Researcher: The target is a DUF5063 domain-containing protein from Bacteroidales: MKKESQTIFDKNVIEFVTVAAEFCAFLERAEGMKRKAFVDTTLKILPLLYLKASMLPKCETIGDEAPETYVTEEMYEVLRINLSDILAEKDDYLEVFLPDMAYSDQPIKKNISEDLADIYQDIRDFIFVFQLGLNETMNDSLAICQENFGMLWGQKLVNTLRALHDVKYNQEPDEEEETEEEDEYESDNDHCHCDDEDCHCEEGDCHCHDHGCHCHDDE

The starting design is a 66-residue minibinder: NSAPERLIKQAEKTLEKGAKEKGIKPEDIEELREALREFLENPTRQTYEELYYAVKRLQRKIQAAQ

Predicted starting complex, target first:
């Protein structure tokens, strides 16, 4: 069998599968992440996934059977809910660049969590079949994944990427209620240690320089 | 076959599987049936997408029931 007749061994295919697996693993590990960290990381992974998908060599199905699936309702819902919990009130967006927007009088509400879960399902099902190692089913799963990138999950990825960009750059920063106490201050005049009983430096650094006690500094 | 024709066939097969599978609720089957009807009556990018993901939703539920 000639290597040229086996698209599934192309370096671009190997790289796509690698990034696709990391995308799935990242979403599977995301539970409990802080929203800022999740958004920052996803904004890097999604463009990379898109790039690698766009570089796939053209591939046509050999067989006529639909690929096997892997993702169950429980897997999908656990992942979707975990992502929804991370994004909270920033999960919702309105889809603004629909192919038929000129003919629709209603915006379509979308959720970033659902978009990511839908993309996850498409990619995870593909990886499952691809990793079985049967050349014909690997070829056909790749061809279908590539077709669906062009028709469905590629657009969903772009829409989600725009929504996440908006969360990071166009909305108010997260209001974390936890305030870091940065009482270490290392300016040249900031270290004071007062021994008298009228100096109360316990809640911060020393306040002794101006008013008997000068407390606090950070690095 | 075209992508719409393959999707319609996939939807019909998924409906058949769902009807035979224990633990599949009638409303889940009807959700896909309605999405298919909407696409056949008004084939747009939006109704195609809704059909595609309705198929995927029922497939996930069938997979869980197995």
């Amino acid at each position: 069998m000639k290597k040229e007749s086996q698209t599934i061994f192309d370096k671009n295919v190997i790289e796509f599968v690698t990034v696709a697996a990391e995308f799935c693993a990242f979403l599977e590990r995301a539970e409990g992440m802080k929203r800022k960290a999740f958004v920052d990381t996803t904004l890097k992974i999604l463009p990379l996934l898109y790039l690698k998908a766009s570089m796939l060599p053209k591939c046509e199905t050999i067989g006529d059977e639909a690929p096997e699936t892997y993702v169950t309702e429980e897997m999908y819902e656990v992942l979707r809910i975990n992502l929804s919990d991370i994004l909270a009130e920033k999960d919702d967006y309105l889809e603004v660049f629909l192919p038929d927007m000129a003919y629709s009088d209603q915006p379509i509400k979308k959720n970033i969590s659902e978009d990511l879960a839908d993309i996850y399902q498409d990619i995870r099902d593909f990886i499952f079949v691809f990793q079985l190692g049967l050349n014909e089913t690997m070829n056909d799963s790749l061809a279908i994944c590539q077709e669906n990138f062009g028709m469905l999950w590629g657009q969903k990825l772009v829409n989600t990427l725009r929504a996440l960009h908006d969360v990071k750059y166009n909305q108010e920063p997260d209001e974390e209620e936890e305030t870091e106490e940065e009482d270490e201050y290392e300016s040249d005049n900031d270290h004071c240690h007062c021994d008298d009983e009228d100096c109360h430096c316990e809640e911060g650094d020393c306040h002794c320089h101006d008013h008997g006690c000068h407390c606090h500094d950070d690095e | 076959n075209s992508a719409p024709e393959r999707l319609i066939k996939q939807a019909e097969k998924t409906l058949e599987k769902g009807a035979k599978e224990k633990g599949i609720k009638p409303e889940d089957i009807e959700e896909l049936r309605e999405a298919l009807r909407e696409f056949l009556e008004n084939p747009t990018r939006q109704t195609y997408e809704e059909l595609y993901y309705a198929v995927k939703r029922l497939q996930r539920k069938i997979q869980a029931a197995q």

How does it sit?

Modeller: Mostly on its third helix. There, Tyr48, Glu49, Tyr52 and Tyr53 cover a target patch around Asp122 and Leu152. Binder Lys56 forms a salt bridge with target Asp125, and binder Arg60 with target Glu73. From the first helix, Arg6 pairs with target Glu147. All structures and outcomes here are computed predictions, untested by experiment.

Researcher: Call the best design so far the template. What does methionine in place of its Arg60 do?

Modeller: It is predicted to impair binding severely. Besides its salt bridge, arginine hydrogen-bonds to target Gln121 and lies against Val71 through Glu73 and Tyr76. Uncharged methionine only rests on Thr72 and Glu73, and binder Lys61 and Gln63 lose their contacts too.

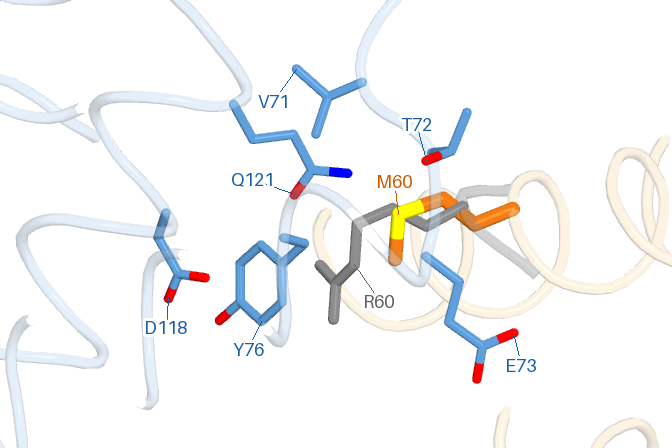
Methionine in place of Arg60, with the old side chain gray, the new one orange, and target residues including Glu73, Tyr76 and Gln121 blue. Dashes in these pictures mark polar contacts in a single prediction; a bond that most other predictions lack is treated as absent in the text.

Researcher: And glutamine in place of Lys56?

Modeller: This swap also greatly impairs predicted binding. Glutamine hydrogen-bonds to target Gln121 but gives up the salt bridge to Asp125, while binder Arg60 loses some contact with target Thr72 and Glu73. A positive charge probably suits this acidic spot.

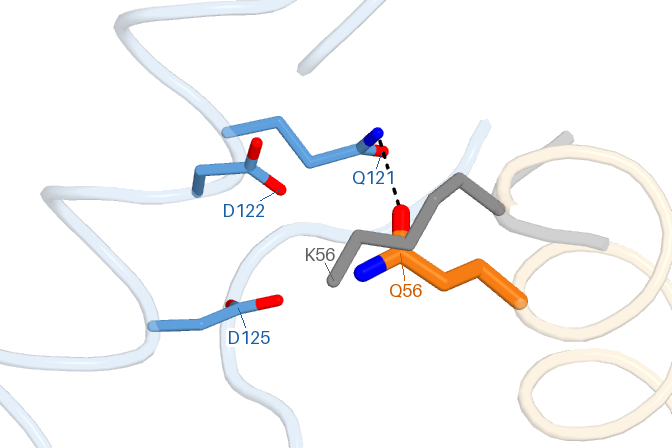
Glutamine in place of Lys56, beside target Gln121, Asp122 and Asp125.

Researcher: What about aspartate in place of Tyr52?

Modeller: Predicted binding is about unchanged, and the template stays. Aspartate still touches target Leu152 but drops tyrosine's hydrogen bonds to Asp122 and Asn148, and binder Tyr53 loses its contacts. A new salt bridge from binder Lys61 to target Glu73 may compensate.

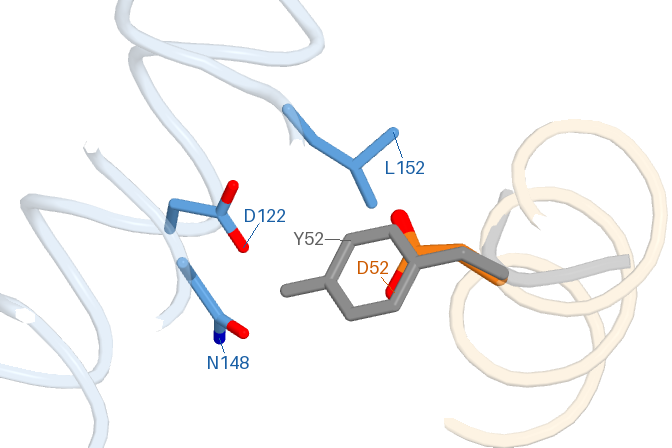
Aspartate in place of Tyr52, with target Asp122, Asn148 and Leu152.

Researcher: Asparagine in place of Glu49, together with tyrosine in place of Lys56?

Modeller: The pair is predicted to impair binding sharply. The binder has no reliable placement, so its new contacts are unknown. Removing the charges that pair with target Lys156 and Asp125 is a plausible cause, but this step cannot separate the swaps.

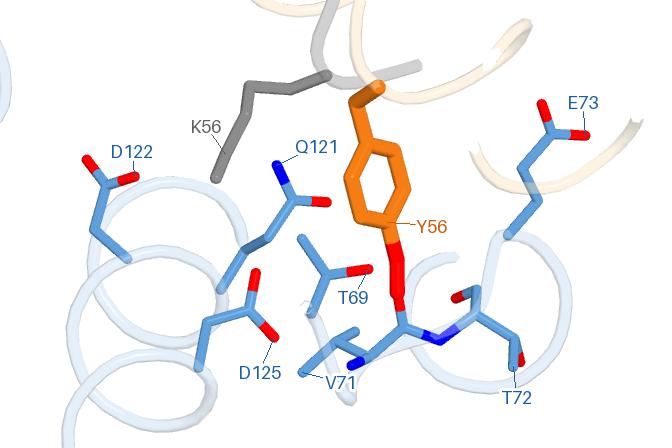
Tyrosine in place of Lys56, with target residues including Gln121, Asp122 and Asp125.

Researcher: How does tyrosine in place of Arg57 fare?

Modeller: It impairs binding in the prediction. Either side chain only grazes target Glu73, but binder Arg60 loses its backbone hydrogen bond to that residue and its contact with Thr72. The cost may be indirect, and comes despite a salt bridge gained by binder Lys61.

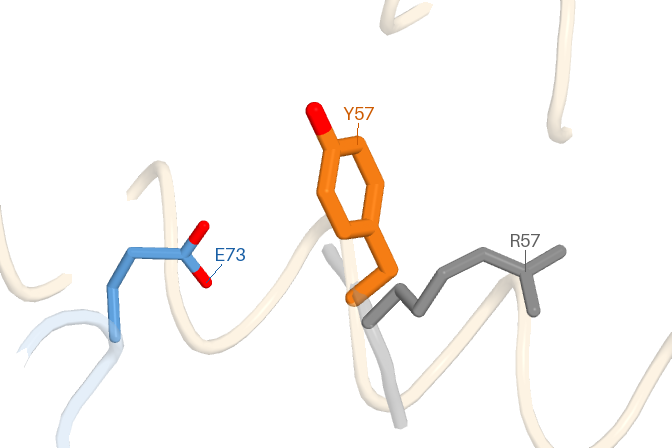
Tyrosine in place of Arg57, near target Glu73.

Researcher: And tyrosine in place of Arg60?

Modeller: Binding is predicted to be badly impaired. Arginine's network around target Glu73 and Gln121 gives way to an uncertain binding arrangement. Perhaps a rigid, neutral ring fits poorly where the flexible, charged chain lies.

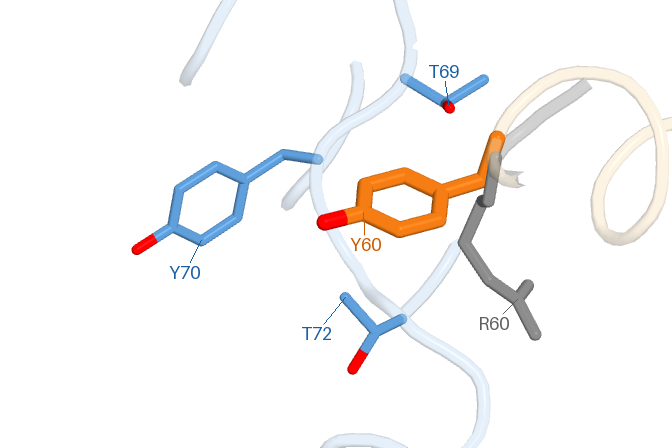
Tyrosine in place of Arg60, with the old binder overlaid on the new pose near target Thr69, Tyr70 and Thr72.

Researcher: Suppose tyrosine in place of Arg60 comes with glutamine in place of Tyr52?

Modeller: Predicted binding is again heavily impaired, with no trustworthy placement to read contacts from. The swap at 60 does that alone, so this step says little about the glutamine.

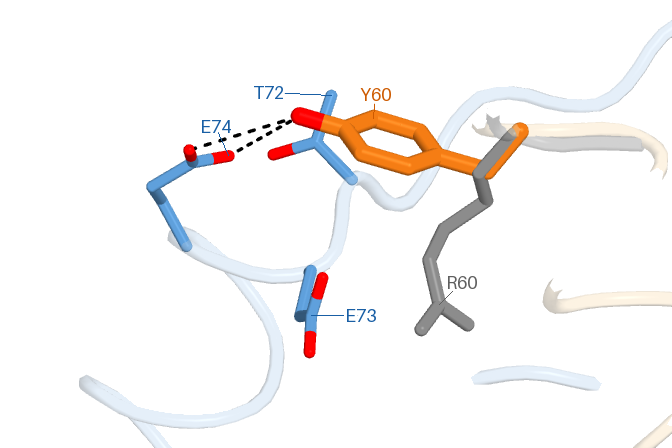
Tyrosine in place of Arg60, with the old binder overlaid on the new pose near target Thr72, Glu73 and Glu74.

Researcher: What of asparagine in place of Gln46 and tryptophan in place of Gln63, at opposite ends of the third helix?

Modeller: Together they are predicted to impair binding. Position 46 only brushes target Asp100 either way. Tryptophan keeps glutamine's contact with target Thr72 and adds a hydrogen bond to the Tyr70 backbone, so the contacts do not explain the decline.

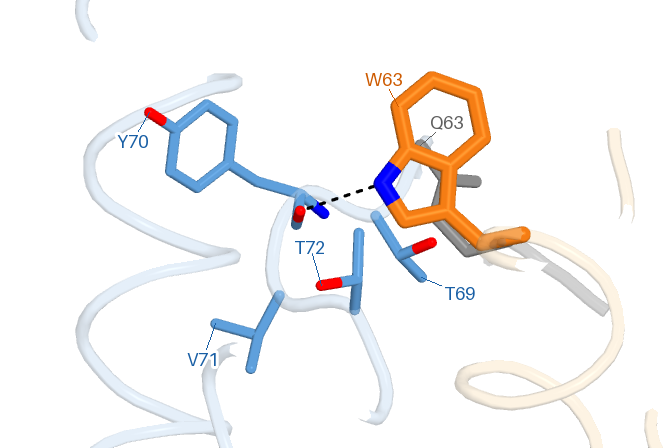
Tryptophan in place of Gln63, beside target Thr69 through Thr72.

Researcher: Tyrosine in place of Arg45, with leucine in place of Arg60?

Modeller: This step impairs modelled binding. At 45, a hydrogen bond to the target's Met151 backbone is exchanged for contacts with Pro99, Asp100, Leu152 and Gln155. Leucine, like methionine, touches only target Thr72 and Glu73. The losses at 60 may outweigh the gains, though neither swap appears alone.

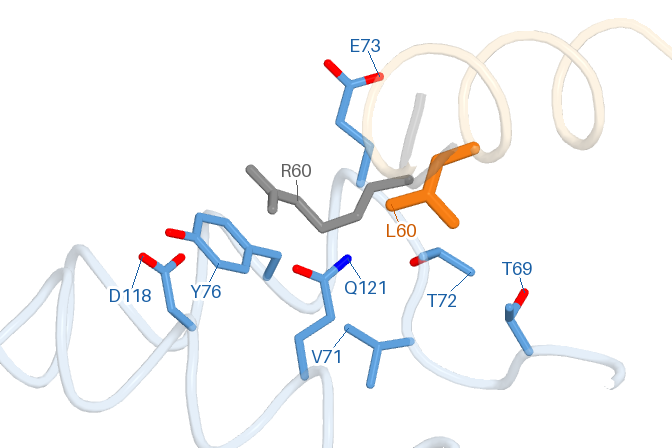
Leucine in place of Arg60, with target residues including Thr72, Glu73 and Gln121.

Researcher: What does tyrosine in place of Gln63 do?

Modeller: It is predicted to impair binding, although the ring keeps the contact with target Thr72 and adds Tyr70. The contacts offer no clear cause; aromatic bulk may simply not suit this target loop.

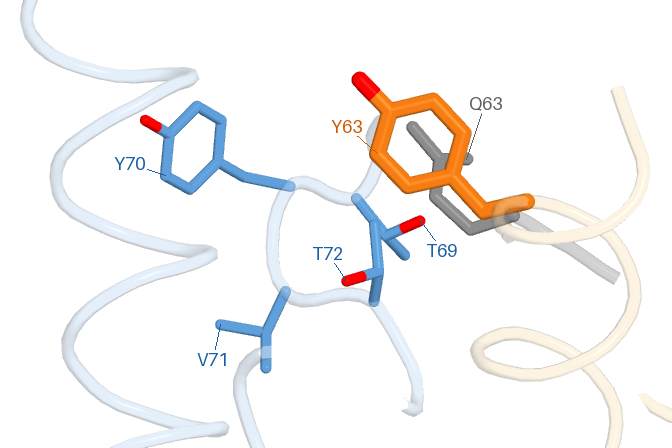
Tyrosine in place of Gln63, beside target Thr69 through Thr72.

Researcher: And histidine in place of Arg57?

Modeller: The prediction is impaired binding. Histidine, like arginine, hardly reaches target Glu73. Binder Arg60 again loses its backbone hydrogen bond, and binder Gln63 leaves target Thr72. Both swaps at 57 suggest that arginine helps seat this stretch of helix.

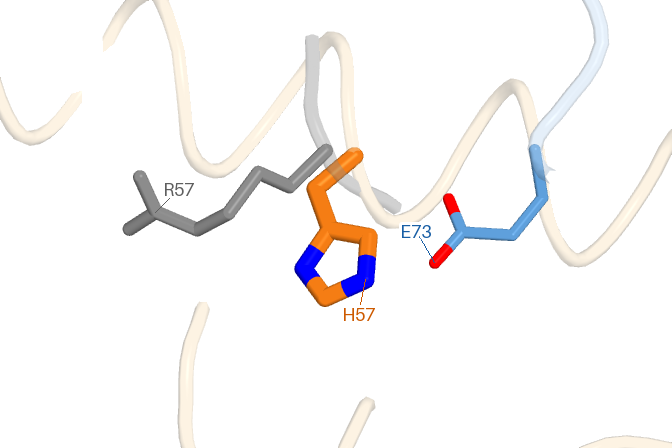
Histidine in place of Arg57, near target Glu73.

Researcher: Leucine in place of Tyr52?

Modeller: That is predicted to impair binding greatly, leaving the binder's position in doubt. Leucine cannot make tyrosine's hydrogen bonds to target Asp122 and Asn148, but aspartate loses them at no evident cost. This partly polar patch may instead disfavor a purely hydrophobic side chain.

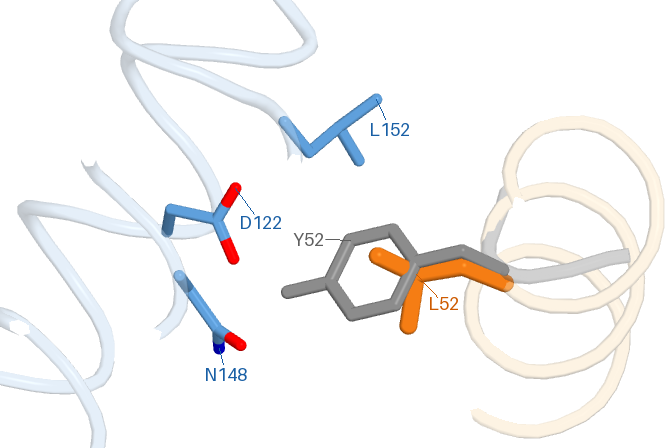
Leucine in place of Tyr52, with target Asp122, Asn148 and Leu152.

Researcher: How about proline in place of Ala3 and leucine in place of Gln46?

Modeller: They are predicted to improve binding, and both enter the template. Near the start of the first helix, where proline is often tolerated, its ring rests on target Glu147 and Met151, which alanine scarcely reaches. Position 46 shifts from brushing target Asp100 to brushing Ile108, and binder Tyr53 loses its hydrogen bond to target Asp122. Neither swap can be credited alone.

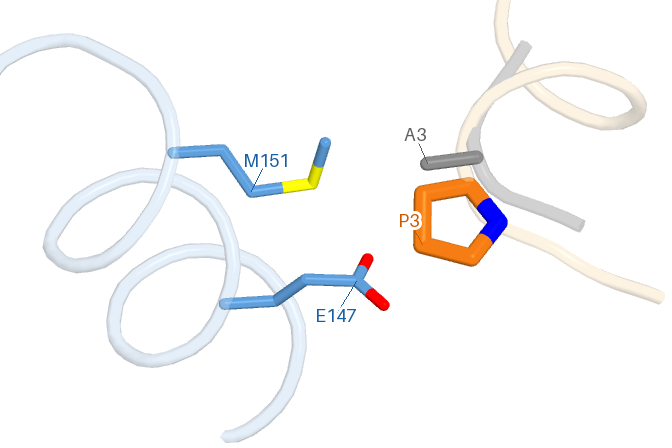
Proline in place of Ala3, beside target Glu147 and Met151.

Researcher: And glutamine in place of Ala64?

Modeller: Predicted binding improves, so the template takes this swap. Alanine only skims target Thr72 and Glu73. The longer, polar glutamine lies against both and hydrogen-bonds to Thr72 and the backbone of Glu73 and Glu74. That seems to outweigh binder Glu49 losing salt bridges to target Lys110 and Lys156.

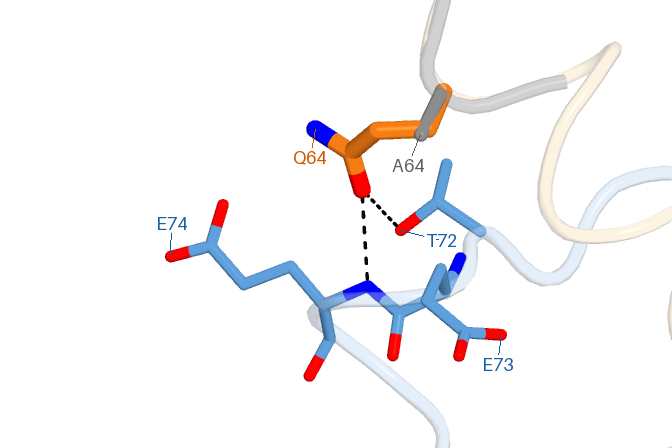
Glutamine in place of Ala64, beside target Thr72, Glu73 and Glu74.

Researcher: Serine in place of Arg60, with leucine in place of Gln63?

Modeller: Binding is predicted to stay about level, and neither is kept. Serine retains the contact with target Thr72 and the backbone hydrogen bond to Glu73, but loses the salt bridge, Tyr76 and Gln121. Leucine gives up a hydrogen bond to target Thr69, while binder Glu49 and Tyr53 regain polar contacts. So arginine is dispensable in this setting, perhaps because the backbone bond survives, as it does not with methionine or leucine at 60.

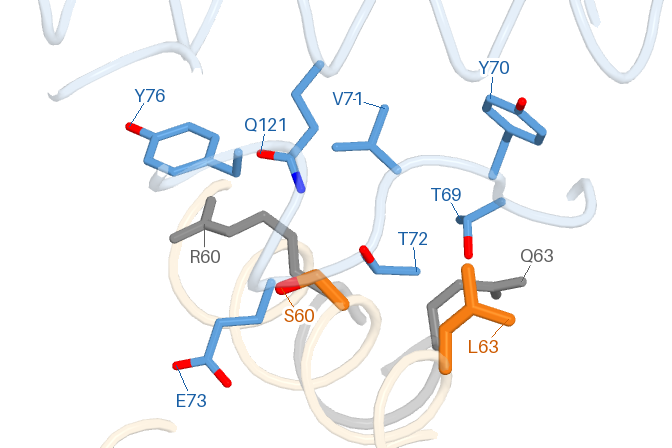
Serine in place of Arg60 and leucine in place of Gln63, with target Thr69 through Glu73, Tyr76 and Gln121.

Researcher: What about asparagine in place of Gln63?

Modeller: It is predicted to improve binding and joins the template. The shorter amide keeps the hydrogen bond to target Thr69 and the contact with Thr72, and trades packing against Tyr70 and Val71 for a hydrogen bond to the Val71 backbone. Its reach probably matches the loop better.

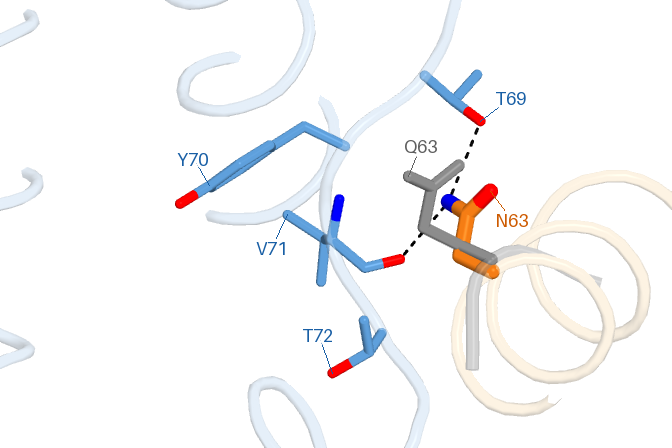
Asparagine in place of Gln63, beside target Thr69 through Thr72.

Researcher: And leucine in place of Ala65?

Modeller: Predicted binding hardly moves, so alanine stays. Neither side chain has lasting contact with the target, although binder Gln64 stops resting on target Glu73.

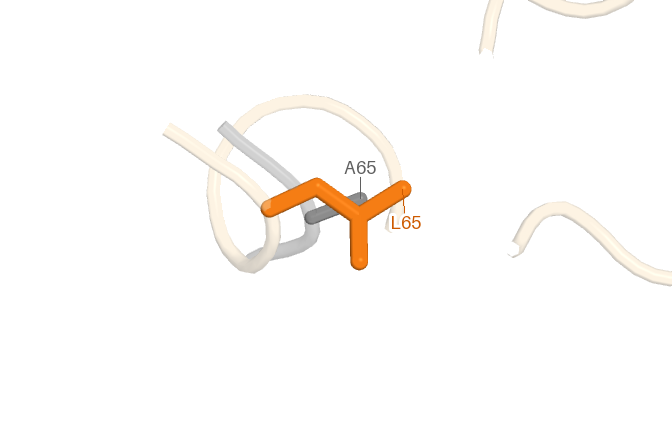
Leucine in place of Ala65, with no target residue near enough to draw.

Researcher: Which design is best overall?

Modeller: The template carrying Pro3, Leu46, Asn63 and Gln64: NSPPERLIKQAEKTLEKGAKEKGIKPEDIEELREALREFLENPTRLTYEELYYAVKRLQRKINQAQ

It is predicted to bind far better than the start, with a confidently modelled interface.

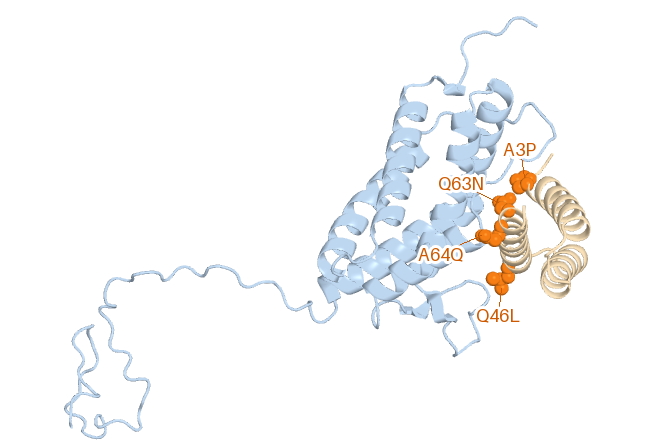
The whole final complex, with the target pale blue, the binder pale orange and side chains that differ from the start as orange spheres.

Researcher: What does this target want from a binder?

Modeller: The predictions favor positive side chains facing its acidic ones: binder Lys56 at target Asp122 and Asp125, and binder Arg60 at target Glu73, where the backbone hydrogen bond also seems worth preserving. They favor amides that hydrogen-bond to the target's Thr69 to Glu74 stretch, a short one at binder position 63 and a longer one at 64. Binder Pro3 and Leu46 are favored as a pair. The binder's Arg6, Tyr48 and Tyr53 also line the interface, though no swap tests them, and position 52 accepts tyrosine or aspartate.

The predictions argue against neutral side chains at 56, leucine at 52, large uncharged ones at 60, and aromatic rings at 57 or 63, even where a ring adds contact.